Client: An isoleucine at the start of a target helix touches all three CDRs of my nanobody. The target is a DUF5753 domain-containing protein from Bacteroidota.

Target sequence: MAASDAVLEIPVTYRGEELVFPAQVLMTGYTHKIQVDIDGQFIMFEPDEERNYRAVLDQAQLEKGARIDIELLQAIARVLESVVK

Starting nanobody: DVQLVESGGGLVQPGGSLRLSCAASGFTLSSYITSWFRQAPGKEREFIGAINSSGNVTYYAVSEKGRFTISRDNSKNTLYLQMNSLRPEDTAVYYCAAGRSRRIETRVESFAYWGQGTLVTVSS

Folding the sequences together gives this model.
Amino acid sequence: MAASDAVLEIPVTYRGEELVFPAQVLMTGYTHKIQVDIDGQFIMFEPDEERNYRAVLDQAQLEKGARIDIELLQAIARVLESVVK
Amino acid sequence: DVQLVESGGGLVQPGGSLRLSCAASGFTLSSYITSWFRQAPGKEREFIGAINSSGNVTYYAVSEKGRFTISRDNSKNTLYLQMNSLRPEDTAVYYCAAGRSRRIETRVESFAYWGQGTLVTVSS
């Protein structure tokens, strides 16, 4: 299953640091999702109707809070919008 | 002096759509993370989604499955929730909330300002 999905690395400049996050494009039904590994926290990004990506949080993340800076999430989304075909 | 007021709730049939508004006074929404929560009868208040202070990042609970869209009009200092494909289980009081954080916030405790709520009833 994972072998049929694209794997990529998301290069991000954040607060003067160059970071790289592993990611996987998951093809599900008639759409796709991009799962990004942010230091062991997996955030799912889905395209919206304006072709921007939005984060979708699972139940565990909702209950505990994802410990991710919002500005980092923004930087990742910008890269996703520019590199995923 | 700080106030959030939700509006746009009402009775709607299943499959219908509704747009909620949350007008802020006494502060500028674009300086805050702003979010929507809802509380169904007998349940805890639950997170729907949020938009960051600059307005270019949104995040949502997986339970909405793309049916809801959050937006904000800074010129009107108003947060919106567009709800499509409504179902009876969406019946709840809907609240807007505002907080300050550098991090993703999804829990009630993380938001300092709350509206009074607007009731949405989805029934045939």

Consultant: That is target I70, numbering each chain sequentially rather than by an antibody scheme. Nearby, binder residues 58 to 62 pair backbones with the target strand at A55 and L57, while CDR3 follows the loop leading into I70. All structures and binding effects here come from computation, not measurement.

Client: What does R102Q in CDR3 do?

Consultant: It is predicted to weaken binding. Binder R102 makes a backbone hydrogen bond with target I70 and sits near the like charge of target R15. Glutamine would remove that repulsion, but the mutant has no reliable pose, so its contacts cannot explain the setback.

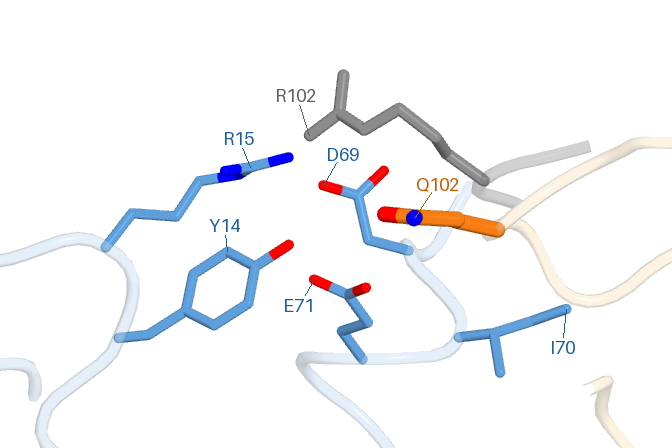
R102Q laid onto the earlier pose, with the old side chain gray, the new one orange and target residues, including R15, D69 and I70, blue. Dashes in these pictures mark polar contacts in a single prediction; the text counts only contacts that most of the models share.

Client: And T58V, in CDR2?

Consultant: The calculation disfavors it. Binder T58 pairs its backbone with target A55, whereas the valine mutant cannot be placed with confidence. Valine has nearly the same shape, so threonine's hydroxyl may matter.

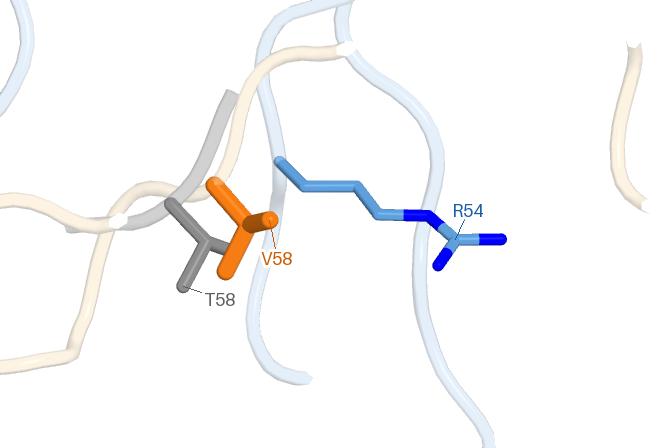
T58V beside target R54.

Client: What about reversing a CDR3 charge with R103E?

Consultant: Predicted affinity increases, and this mutant becomes the baseline. The arginine forms a salt bridge with target D69 but lies close to target R67. Glutamate gives up that bridge and rests against target R67 and I68. A negative charge probably suits the neighborhood of R67 better.

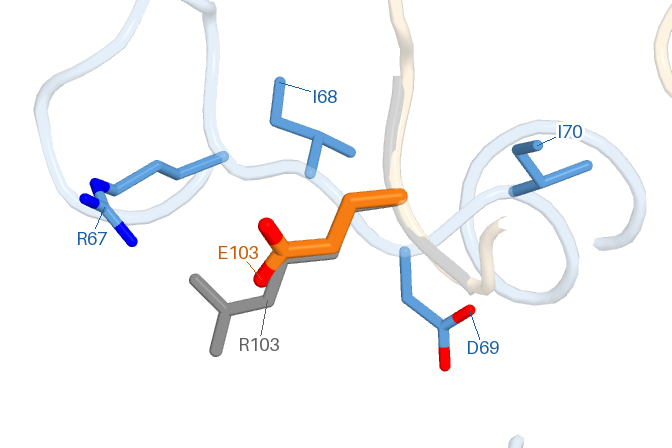
R103E with target R67, I68, D69 and I70.

Client: How does I104Y fare, next along CDR3?

Consultant: It is predicted to destabilize the complex severely. Binder I104 bonds to the backbone of target I68 and touches L73 on the target helix. With tyrosine no trustworthy pose emerges; its large, polar-tipped ring may not fit this hydrophobic spot.

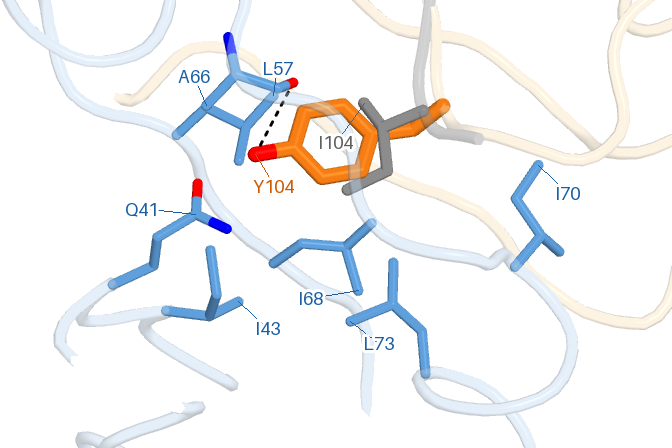
I104Y among target I43, L57, A66, I68, I70 and L73.

Client: And N56L in CDR2?

Consultant: It is predicted to be harmless, with no clear gain, so the baseline keeps asparagine. Either side chain lies against Q74 on the target helix. Binder S54 picks up a hydrogen bond to Q74, without evident benefit overall.

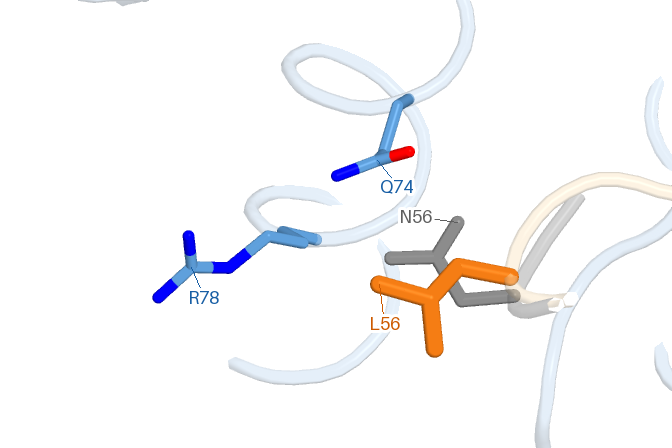
N56L near target Q74 and R78.

Client: What happens with L29F in CDR1?

Consultant: The calculation favors it, and it joins R103E in the baseline. Neither residue keeps a steady contact with the target, so the contacts offer no explanation. Phenylalanine might pack better within the nanobody and support CDR1.

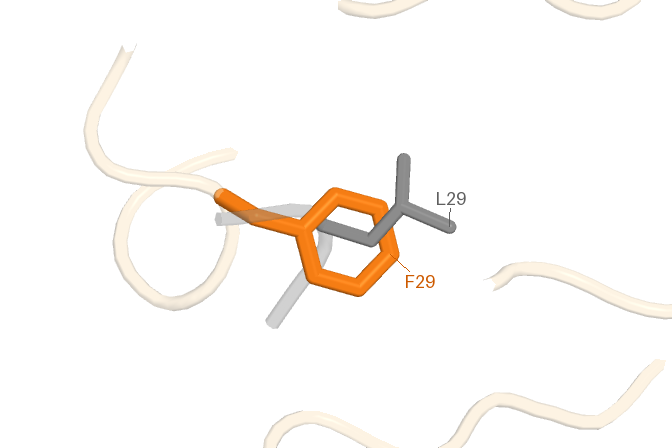
L29F, with no target residue close enough to draw.

Client: And I33S, also in CDR1?

Consultant: Predicted affinity decreases. Binder I33 leans on target I70, which the small, polar serine hardly reaches. The mutant also loses the bond from binder F68's backbone to target R54, and a salt bridge the baseline now has between binder R102 and target D69. Hydrophobic cover for I70 seems useful.

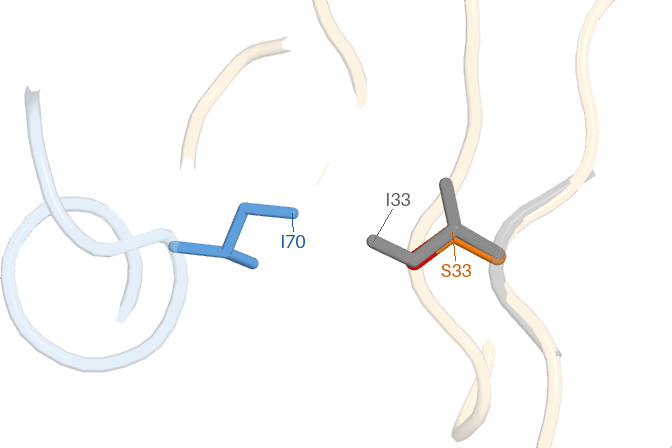
I33S beside target I70.

Client: What does I104L do?

Consultant: It is predicted to be harmful. In this baseline, binder I104 contacts target L57, I68 and L73. Leucine keeps the backbone bond and the L73 contact, but trades packing against L57 and I68 for target A66. Since the two are isomers, where the side chain branches appears to matter.

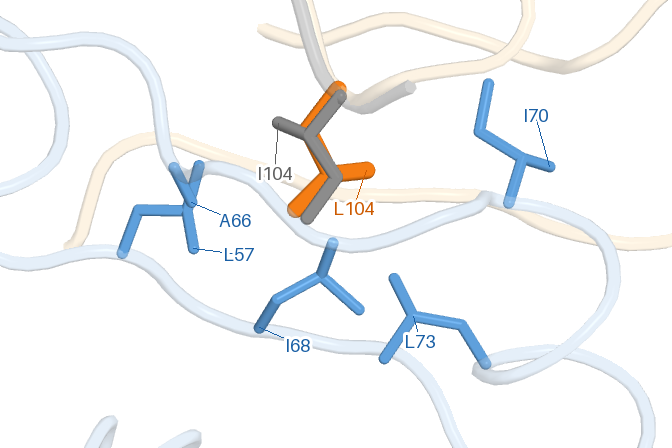
I104L among target L57, A66, I68, I70 and L73.

Client: How about T58Y?

Consultant: This is predicted to weaken binding greatly. Tyrosine lies against target R54, but threonine's backbone bond to target A55 disappears, and binder A61 leaves target L62. The ring probably disturbs the strand pairing, which its new contact cannot make up for.

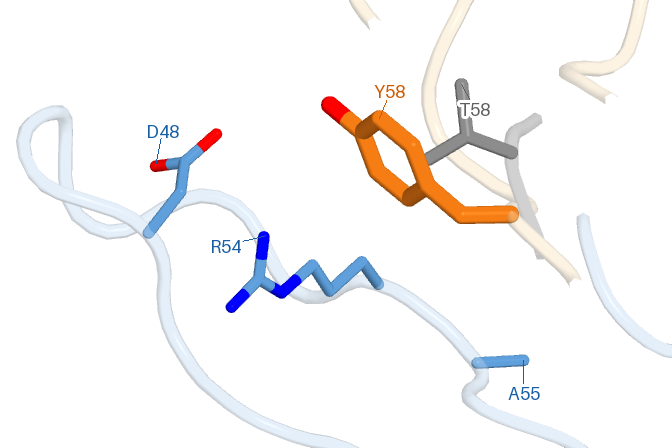
T58Y with target D48, R54 and A55.

Client: What does N56L do on the baseline carrying L29F/R103E?

Consultant: Here it is predicted to stabilize the complex, and it is carried forward. Leucine meets target Q74 as asparagine does, and binder N52 gains a hydrogen bond to Q74. Meanwhile, binder V57 and Y59 lose contact with target I70 and L57, respectively. The new bond may outweigh those losses; an edit's value evidently can depend on its background.

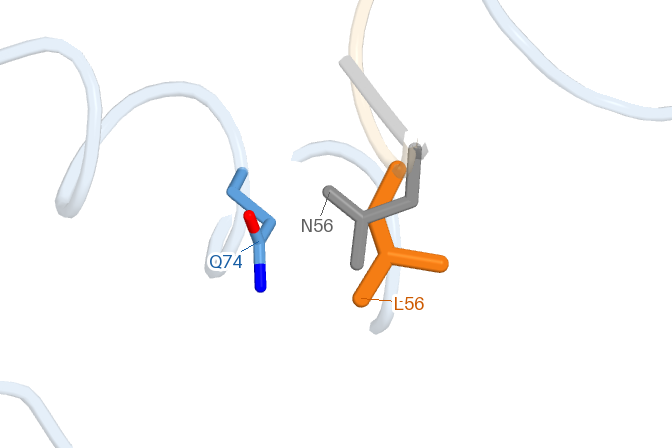
N56L beside target Q74.

Client: And G99V in CDR3?

Consultant: It is predicted to strengthen binding and enters the baseline. Neither residue touches the target consistently, but binder V57 and Y59 recover the contacts just lost, and binder I104 shifts from target L73 to I70. Valine is less flexible than glycine, so it may help by restraining the loop.

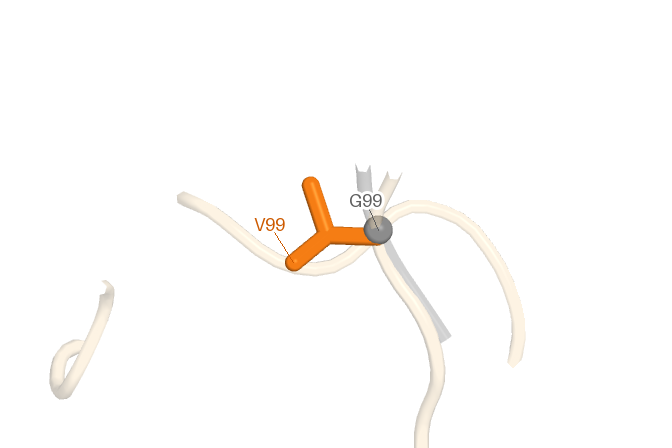
G99V, with no target residue near enough to show.

Client: What about I104R?

Consultant: Predicted affinity decreases sharply. Binder I104 now nestles against target A66, I68 and I70, still bonded to the I68 backbone. The arginine mutant yields no dependable pose, plausibly because a long, charged side chain is costly to bury among nonpolar ones.

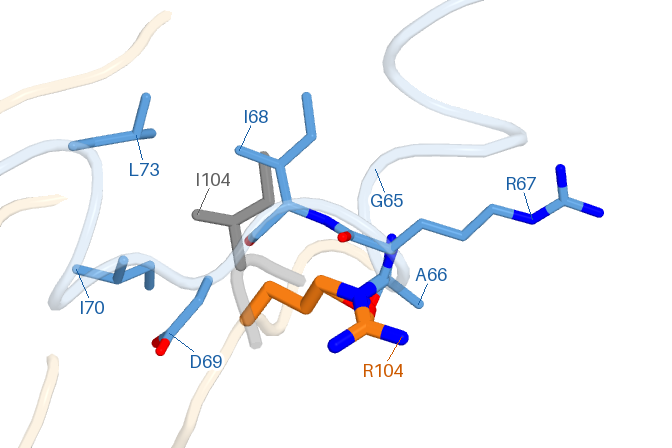
I104R with target residues G65 through I70, and L73.

Client: And I104F?

Consultant: The calculation strongly disfavors it. Phenylalanine retains isoleucine's contacts and also reaches target I43, L57 and L73. However, binder V57 comes off target I70, and binder Y59 off target L73. The ring may crowd its neighbors away from the helix, so more contact at one position need not improve the interface.

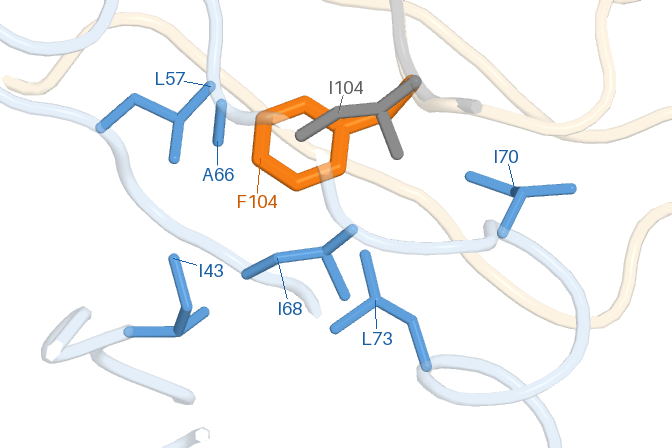
I104F among target I43, L57, A66, I68, I70 and L73.

Client: How does R102L compare with the baseline?

Consultant: It is predicted to be very harmful. Leucine keeps the backbone bond to target I70 and avoids repulsion from target R15, but forfeits the salt bridge with target D69. Binder V57 and Y59 also lose packing against the helix. Together with R102Q, this suggests arginine is worth having despite R15.

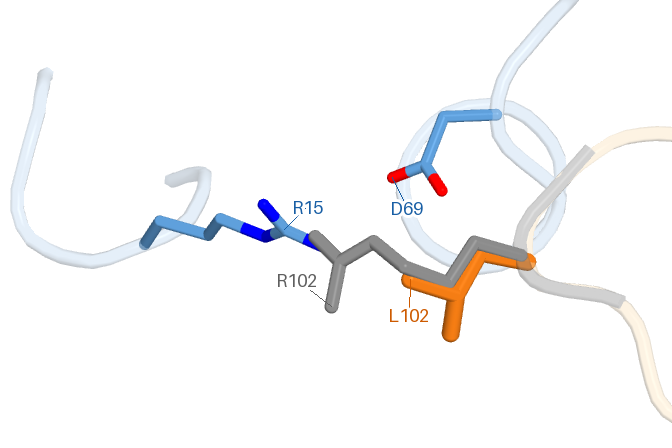
R102L near target R15 and D69.

Client: What about E103N?

Consultant: It is predicted to weaken binding. Asparagine keeps glutamate's contact with target I68 but not with R67. Binder Y59 also parts from target L73, and binder V62 from target L57. Glutamate thus outranks both a neutral and a positive residue, consistent with attraction to R67.

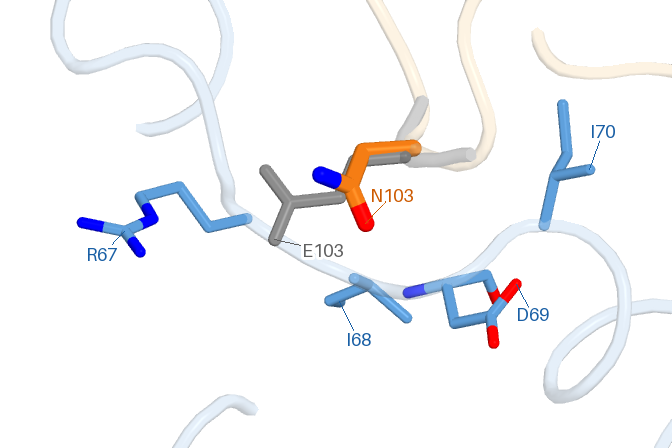
E103N with target R67, I68, D69 and I70.

Client: And T58R?

Consultant: That edit is predicted to destabilize the complex. The backbone bond to target A55 survives, but binder N52 loses its hydrogen bond to target Q74, and binder Y59 its packing against target I70 and L73. Considering valine and tyrosine too, this position seems to prefer something both small and polar.

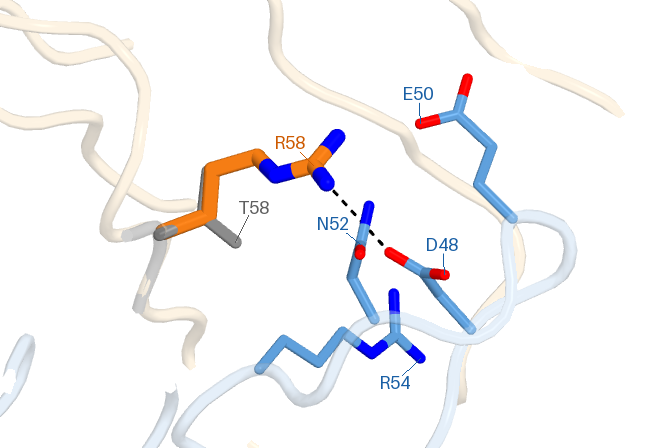
T58R near target D48, E50, N52 and R54.

Client: What does N52L in the binder's CDR2 do?

Consultant: Predicted affinity decreases steeply. Asparagine touches target I70 and hydrogen-bonds to target Q74; leucine touches both but cannot make that bond. Binder L56 also loses Q74, while binder V57 and Y59 lose I70. The amide may help align CDR2 against the helix.

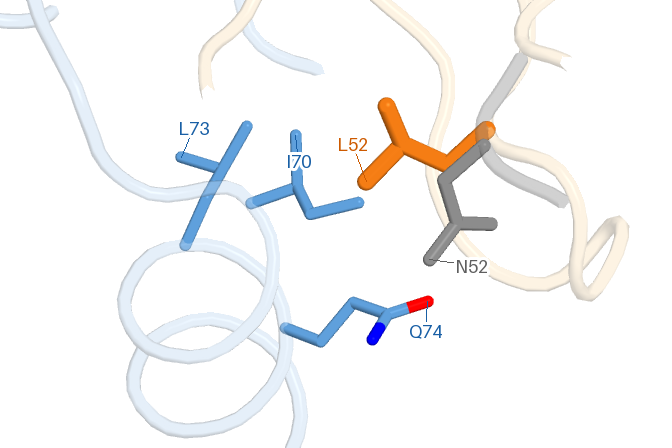
N52L with target I70, L73 and Q74.

Client: Which design comes out best overall?

Consultant: The L29F/N56L/G99V/R103E mutant. The calculation favors it over the start by a wide margin, and its interface is predicted with confidence.

Its sequence: DVQLVESGGGLVQPGGSLRLSCAASGFTFSSYITSWFRQAPGKEREFIGAINSSGLVTYYAVSEKGRFTISRDNSKNTLYLQMNSLRPEDTAVYYCAAVRSREIETRVESFAYWGQGTLVTVSS

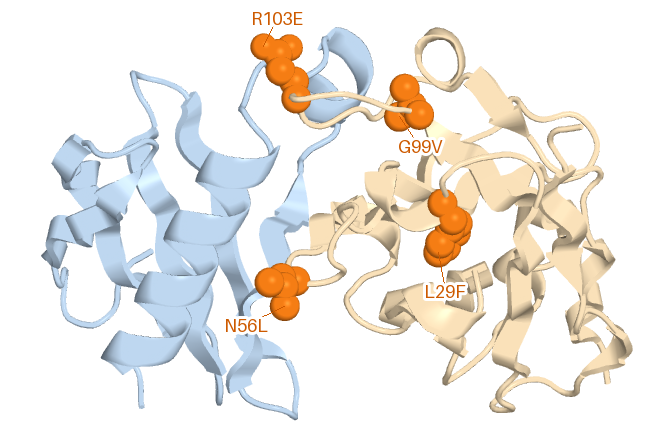
The whole final complex, with the target pale blue, the binder pale orange and the side chains of L29F/N56L/G99V/R103E as orange spheres.

Client: So what does this target want from a binder?

Consultant: The predictions favor backbone pairing in two places: binder T58, Y60 and V62 along target A55 and L57, and binder R102 and I104 with target I70 and I68. Around these, binder V57 and Y59 cover target I70 and L73, while binder F47, A61 and T106 gather around target L62.

In CDR3, they favor arginine at 102 for target D69, glutamate at 103 beside target R67, and isoleucine at 104. In CDR2, they favor a hydrogen-bonding asparagine at 52 for target Q74, threonine at 58 and, with F29 present, leucine at 56. Binder F29 and V99 appear to help indirectly.

They disfavor shrinking binder I33 to serine, removing the charge at 102 or 103, and replacing the polar group at 52 or 58 with a nonpolar one. Bulky residues at 58 also fare poorly, as do aromatics, arginine and even leucine at 104.